The target is a DUF6318 family protein from Nocardioides.

Target sequence: MTRTPGPLRLLLAAACAALALTGCSEDDPAPKIDPGDSSSAAATPTPTSTAPVEPTLPAEAEGTDAAAAKAFVEFYWEMADYAQATGDAQGLQRLGADTCEPCRTAVAFVEEAYRDEGQVRGGETTLSAINSAELQTRTGTATQVKLKVTSTDQVVDYPGNRPDDRYPGGTVRASFVVTRDSGQWLVSYWEVS

Starting binder: MERKLSDEEYERLERLLEKYREEGMNPPTYLYAKFIIEQIAENDIDIDEAERILEEELKRLMR

Predicted complex (target, then binder):
Amino acid sequence: MTRTPGPLRLLLAAACAALALTGCSEDDPAPKIDPGDSSSAAATPTPTSTAPVEPTLPAEAEGTDAAAAKAFVEFYWEMADYAQATGDAQGLQRLGADTCEPCRTAVAFVEEAYRDEGQVRGGETTLSAINSAELQTRTGTATQVKLKVTSTDQVVDYPGNRPDDRYPGGTVRASFVVTRDSGQWLVSYWEVS
Amino acid sequence: MERKLSDEEYERLERLLEKYREEGMNPPTYLYAKFIIEQIAENDIDIDEAERILEEELKRLMR
């Protein structure tokens, strides 16, 4: 067991993370360029292309029961996909409780990649085998949601001569703890097992 | 708590993570491993022991 729980680390080594991500290569595919226009595809349904749409909380996640907790965890991963595709992690950040350090680390990954002018591509997730259970906590009851997360291959593509960072897709088991706070769901913790 | 490991010690942990990432690490596992490094780095711990703990966790995650 790691003897880790020294909570609270805003100094997560921003310097070190920056070091790991320096040397960016930005390739903006955005090419909006559509010369020819375009593909016009204007009717195009490529929400992940140049302008993904931020997801909104589905009605199924508005309740307070286990089904809503599961729907919220699905929504959290959709928001994570959006944050990675756009660099806008504000929505993802709002879904995590202030005490959720793994949530903050996920936000920091996106912010650091885009600060270094990287572009995150791929890494899209599909969830399965979603089960829930109640947990007792000091402040009441929380809901644990266990699931499998399958992701596609992901690349962080940097400008210049910086090599890409590559993450092959795969399936892992994860466990989330979610709570209700002031009428909304928040992720309090998550881990990969 | 604040990070207690020095910059050089923290970089050793990051290099170990990078070695495992290069062997093939999926996105959620990588994010979780970054969190593990932050947790380790917040403790007053000998760097050799920190590396052993991190490597043991990475091997578990990659299994």

Every structure and outcome here was computed, and no statement about binding rests on an experiment.

The first design changed K to Y at position 34, in the binder's second helix, where the lysine only grazed target T105. It ranked far worse than the starting binder, which remained the incumbent. The variant could not be placed reliably on the target, a failure that so slight a contact does not explain.

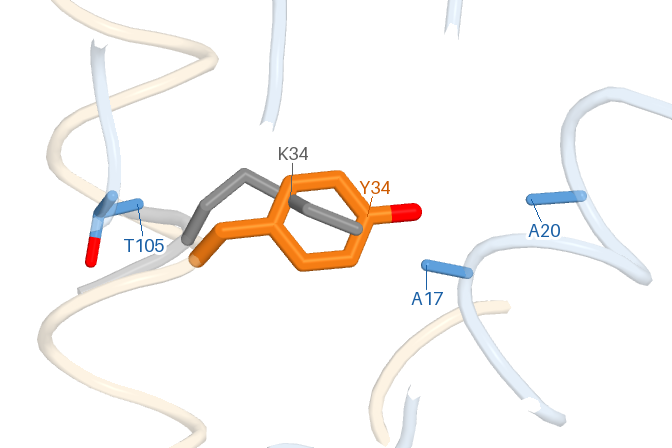
K to Y at position 34, overlaid on the earlier pose near target A17, A20 and T105, with the old side chain gray, the new one orange and target residues blue. Each close-up shows one of several predicted models, with close polar atoms joined by dashes; the text goes by what most predictions agree on, which may be fewer bonds.

Next came R to S at position 60, in the third helix, where the arginine brushed target V192 and S193. Predicted binding was sharply reduced, and no dependable pose emerged. Serine gives up both reach and charge, but the contacts did not show why that mattered.

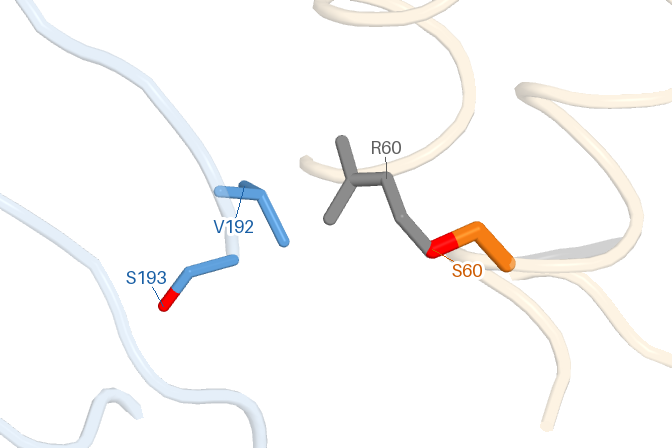
R to S at position 60, overlaid on the earlier pose beside target V192 and S193.

The third design combined R to K at position 21, F to Y at position 35 and Q to E at position 39. In the first helix, R21 lay against target D165 and Y167, salt-bridging the former and hydrogen-bonding to the R166 backbone. F35 rested on target E101, P102, T105 and Y189, while Q39 skimmed P7 and E101. The design ranked better and became the incumbent. In a shifted pose, K21 kept the salt bridge without the backbone bond, Y35 kept the same partners, and E39 remained peripheral. Binder P28 lost target W77. These contacts offered no clear reason for the gain.

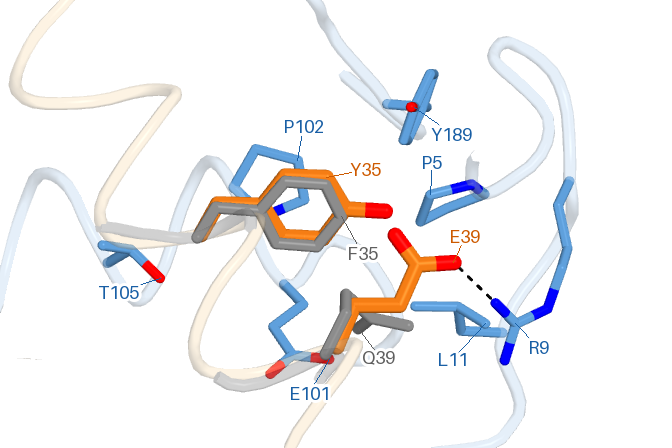
F to Y at position 35 and Q to E at position 39, with target L11, E101, P102, T105 and Y189.

Another design made K to R at position 21, N to Q at position 26 and Y to F at position 35. The two reversions involved the contacts just described, while the binder's loop residue N26 lightly touched target S151, Y167 through G170, and V172. It came out far behind in the prediction. The pose moved, R21 regained its backbone bond, F35 kept its neighbors, and Q26 settled against target G170 and V172. Either the reversions or the longer amide could have been responsible.

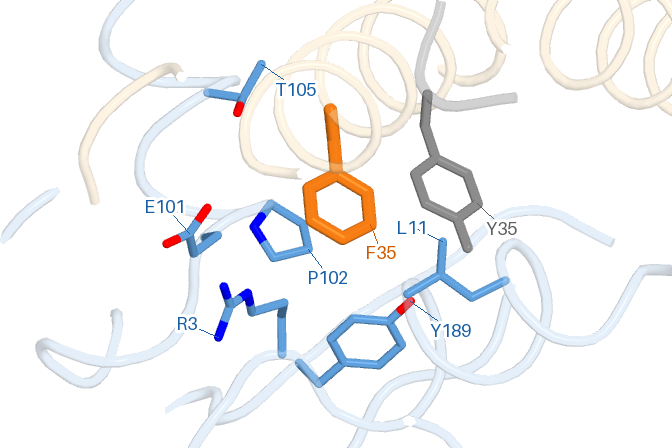
Y to F at position 35, with target E101, P102, T105 and Y189.

G to L at position 24 was tried with Y to F at position 30 and E to Q at position 57. G24 had grazed target P168, Y30 lay against F109 and Y167, and E57 had no stable partner. The modelled interaction got much weaker. L24 leaned on P168, F30 retained both aromatic neighbors, and Q57 stayed free. The shifted binder gained contacts through P28 and Y32, but K21 no longer lay against target D165. Replacing a flexible glycine may have strained the loop.

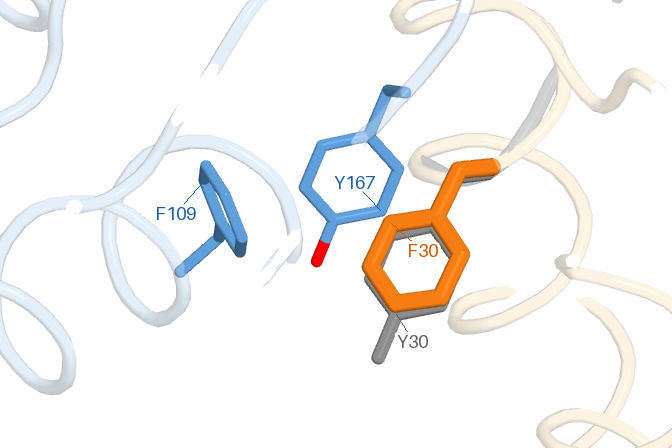
Y to F at position 30, with target F109 and Y167.

The sixth design introduced E to N at position 42, E to F at position 56, E to A at position 57 and L to M at position 61. E42 sat near the like-charged target E101, E56 and E57 had no lasting contacts, and L61 rested on target V192. The combination was computed to be strongly unfavorable. N42 removed the charge pairing, F56 and A57 met target A15 in a shifted pose, and M61 largely slipped off V192. Any relief from repulsion was apparently outweighed.

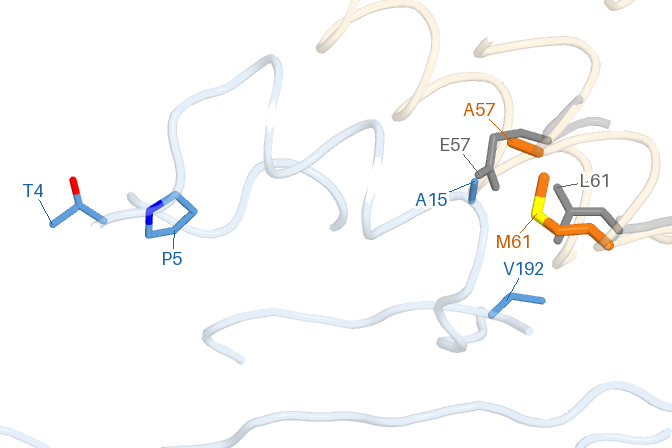
E to A at position 57 and L to M at position 61, with target A15 and V192.

The next mutations were M to R at position 1, L to Y at position 31 and Y to W at position 32. M1 had brushed target A15 and E101, L31 nestled against A106, F109 and W190, and Y32 covered W190 through V192. The design ranked far worse. R1 found no partner, Y31 hydrogen-bonded to target Q84 but lost A106, and W32 added L12 and Y189. Despite the new contacts, the larger rings may have fitted this surface poorly.

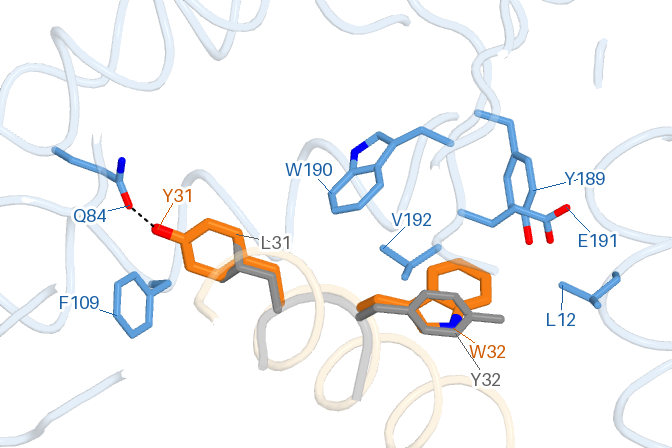
Y to W at position 32 and L to Y at position 31, with target Q84, F109 and Y189 through V192.

E to L at position 42 came with I to L at position 53, E to D at position 56 and L to V at position 61. Of the old residues, only E42, near target E101, and L61, on V192, engaged the target. Predicted binding fell steeply. V61 still reached V192 and the other three made no steady contact, but the pose shifted and K21 lost its packing against target D165. Valine's poorer fit to a helix may have contributed.

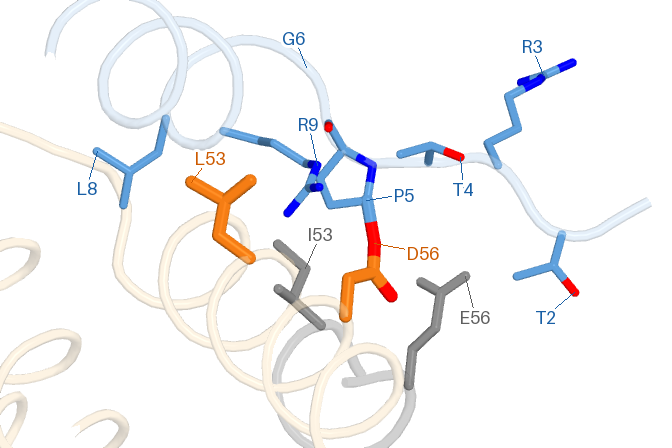
I to L at position 53 and E to D at position 56, with target T2 through G6, L8 and R9.

The ninth design changed only P to I at position 28, early in the second helix, where proline rested on target V172. The modelled interaction got stronger, and this became the incumbent. I28 reached target W77, V149 and W190 as well as V172, so the branched side chain probably filled a hydrophobic hollow that proline left partly empty. Binder N26 also gained hydrogen bonds to target S151 and the G170 backbone, while P27 left S151.

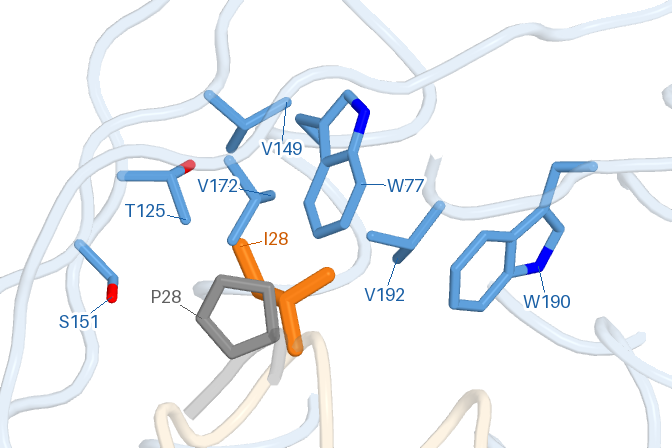
P to I at position 28, with target W77, V149, V172 and W190.

Then came K to F at position 21, I to E at position 28 and E to L at position 49. K21 held the salt bridge to target D165, I28 occupied the hollow, and E49 skimmed target P5 and G6. The design ranked far worse and could not be positioned with confidence. Burying a carboxylate among hydrophobic residues was a plausible cause, though the salt bridge was removed too.

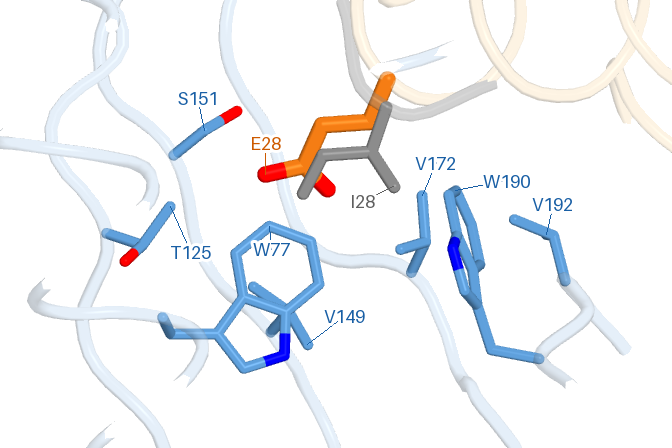
I to E at position 28, overlaid on the earlier pose among target W77, V149, V172 and W190.

The following design made Y to I at position 35, E to I at position 39 and I to E at position 40. Y35 covered target E101, P102, T105 and Y189, E39 touched L12 and lay near E101, and I40 touched L8. Predicted binding was greatly reduced, with no reliable pose. Losing the broad ring or putting a charge at hydrophobic position 40 might each have hurt.

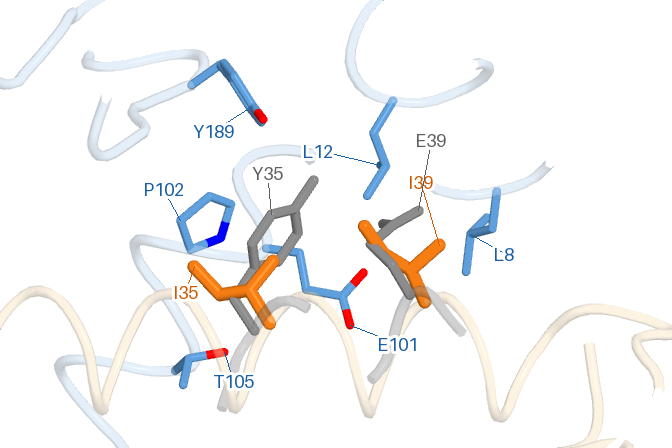
Y to I at position 35 and E to I at position 39, overlaid on the earlier pose near target L12, E101, P102, T105 and Y189.

The twelfth design altered the second helix with P to Y at position 27, T to I at position 29, L to I at position 31 and I to L at position 37. P27 had touched target Q154 and Y167, T29 grazed V172, L31 met A106, F109 and W190, and I37 had no target partner. It came out ahead in the prediction and became the incumbent.

Y27 added packing against target Q84, F109 and G123, with hydrogen bonds to Q84 and the G123 backbone. I29 settled on target V172, I31 added T105, and L37 stayed clear. Elsewhere, K21 gained a hydrogen bond to target Y167, and N26 traded G170 and V172 for the P168 backbone. Tyrosine's ring and hydroxyl seemed well suited to this partly polar patch, but the credit belonged to the set.

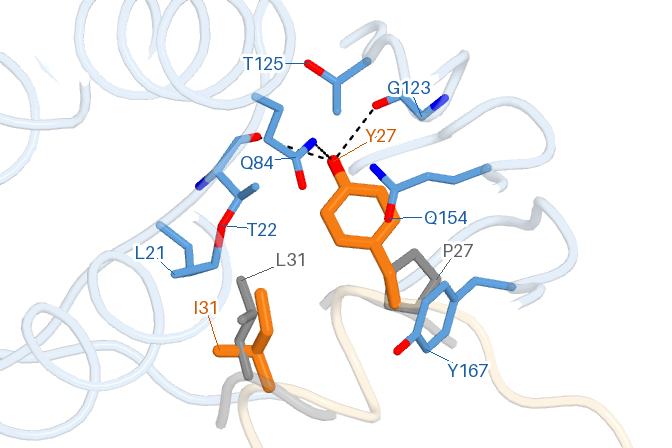
P to Y at position 27 and L to I at position 31, with target Q84, G123, Q154 and Y167.

K to P at position 21 was then paired with R to H at position 60 and L to Y at position 61. K21 engaged target D165 and Y167, R60 now hydrogen-bonded to the backbone of V192 and S193, and L61 rested on V192. The mutations were computed to be highly unfavorable, leaving no trustworthy pose. Proline may have distorted the first helix, and the other two changes may have disturbed the contacts around V192.

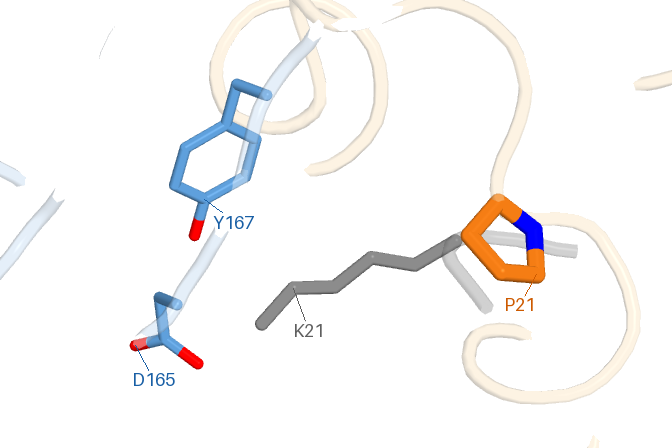
K to P at position 21, overlaid on the earlier pose beside target D165 and Y167.

The next design carried K to Q at position 21, M to S at position 25, Y to I at position 27 and I to L at position 31. K21, Y27 and I31 held the contacts described above, and the loop's M25 brushed target R166 through P168. It ranked far worse, and its placement was uncertain. Isoleucine could not supply the side-chain hydrogen bonds of Y27, nor glutamine the charge of K21, which may together explain the loss.

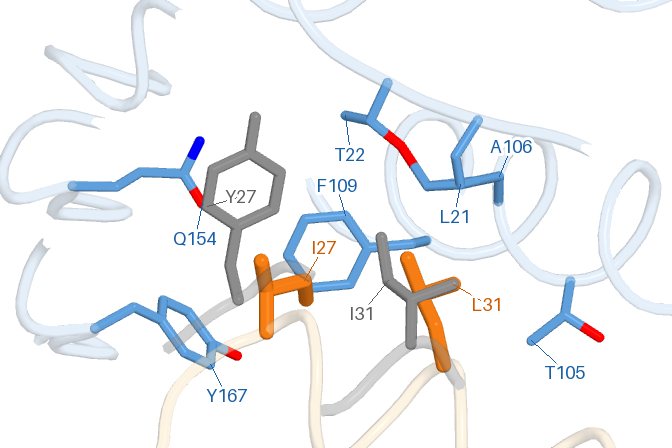
Y to I at position 27 and I to L at position 31, overlaid on the earlier pose near target T105, A106, F109, Q154 and Y167.

The fifteenth design combined Y to N at position 35, E to P at position 49, E to Q at position 56 and L to E at position 61. Y35 spanned its patch from target E101 to Y189, E49 had no steady partner, E56 grazed R9, and L61 lay on V192. The modelled interaction weakened greatly. N35 hydrogen-bonded to target T105 but lost Y189, P49 and Q56 were unengaged, and E61 still met V192. The pose shifted and R60 lost its backbone bonds. Reduced aromatic coverage and a proline in the third helix were both possible causes.

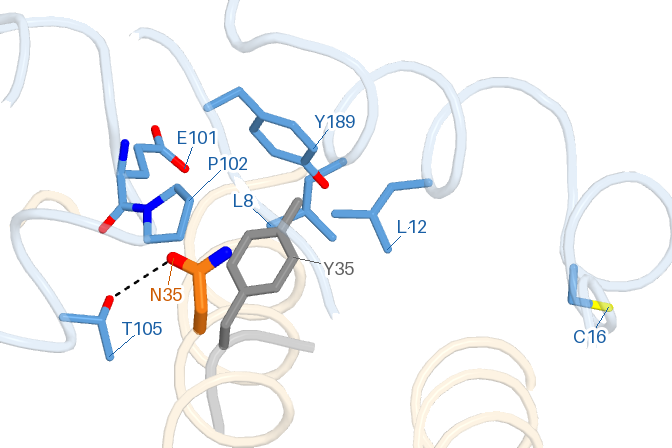
Y to N at position 35, with target E101, P102, T105 and Y189.

Y to F at position 32 was tested alone, on the ring lying across target W190, E191 and V192. Predicted binding was essentially unchanged, and the incumbent stayed. F32 kept those partners, suggesting that the hydroxyl added little. Binder R60 lost its backbone hydrogen bonds here too, so they appeared dispensable.

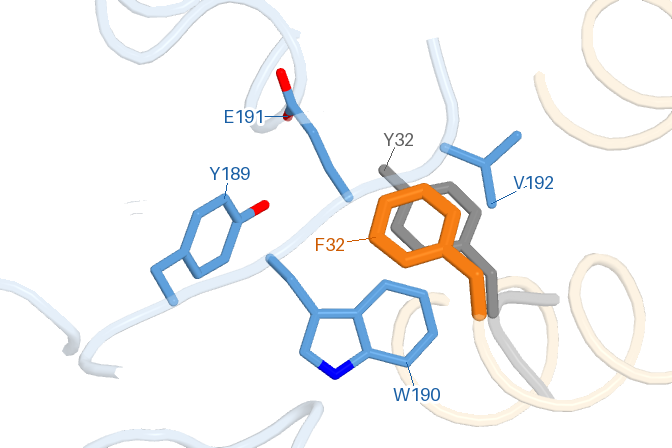
Y to F at position 32, with target Y189 through V192.

Another design made K to E at position 21, Y to H at position 27, I to L at position 31 and R to K at position 52. K21 had bridged to target D165, Y27 reached Q84 and G123, I31 spanned T105 to W190, and R52 had no lasting contact. It ranked worse. In the shifted pose, E21 faced the like-charged D165 but still bonded to Y167. H27 lost target Q84, F109 and both hydrogen bonds, L31 lost T105, and K52 remained free. Repulsion and thinner packing probably both contributed, although the drop was milder than for other mutation sets involving these positions.

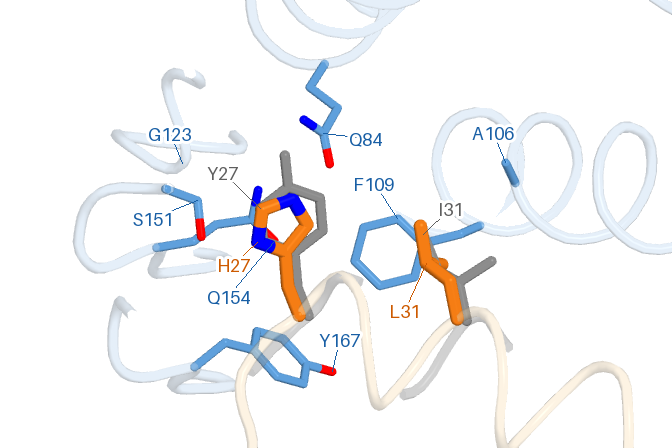
Y to H at position 27 and I to L at position 31, with target Q84, A106, F109, G123, Q154 and Y167.

M to I at position 1 changed the binder's N-terminal residue, which rested against target E101. The design ranked about level with the incumbent and was not kept. I1 made no steady contact, suggesting that this terminal touch contributed little.

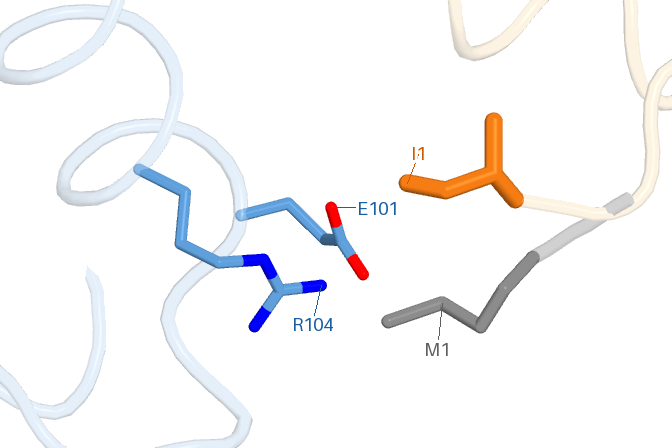
M to I at position 1, with target E101 and R104.

The twelfth design was the best overall, ranking far better than the start with a confidently predicted interface. It carried K21, Y35 and E39 from the third design, I28 from the ninth, and its own Y27, I29, I31 and L37.

Final binder: MERKLSDEEYERLERLLEKYKEEGMNYIIYIYAKYILEEIAENDIDIDEAERILEEELKRLMR

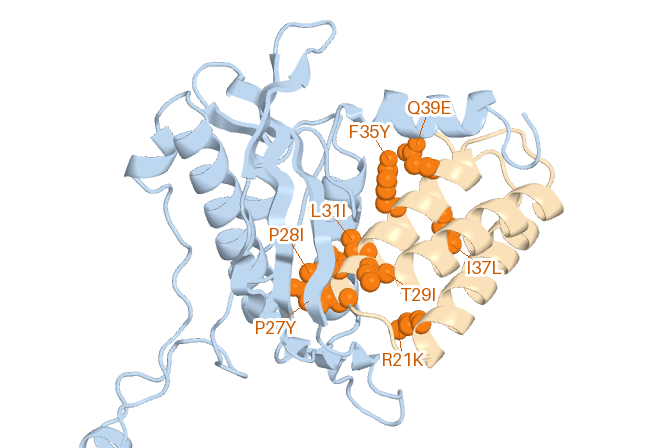
The final complex, with the target pale blue, the binder pale orange and the side chains that differ from the start as orange spheres.

The predictions favored an interface carried by the binder's second helix. The clearest evidence was for isoleucine at position 28, filling the hollow of target W77, V149, V172 and W190. Position 32 accepted either tyrosine or phenylalanine over target W190 through V192. Other preferences came from grouped mutations and were less certain: tyrosine at 27 reaching target Q84 and G123, isoleucine at 29 on V172, isoleucine at 31 against T105, A106, F109 and W190, and tyrosine at 35 across P102 and Y189. Around this core, the best design had binder K21 paired with target D165, N26 bonded to S151, Y30 against F109 and Y167, and L61 on V192.

The predictions argued against tyrosine at 34 and serine at 60, each very costly alone although the original residues looked marginal. More tentatively, they disfavored acids at 21 and 28, smaller side chains at 27 and 35, bulkier rings at 31 and 32 together, and prolines introduced into helices. Binder E39 and E42 remained near target E101, but no design that removed either charge came out ahead. Hydrophobic packing that matched the surface, with hydrogen bonds along its rim, was what this target favored in the predictions.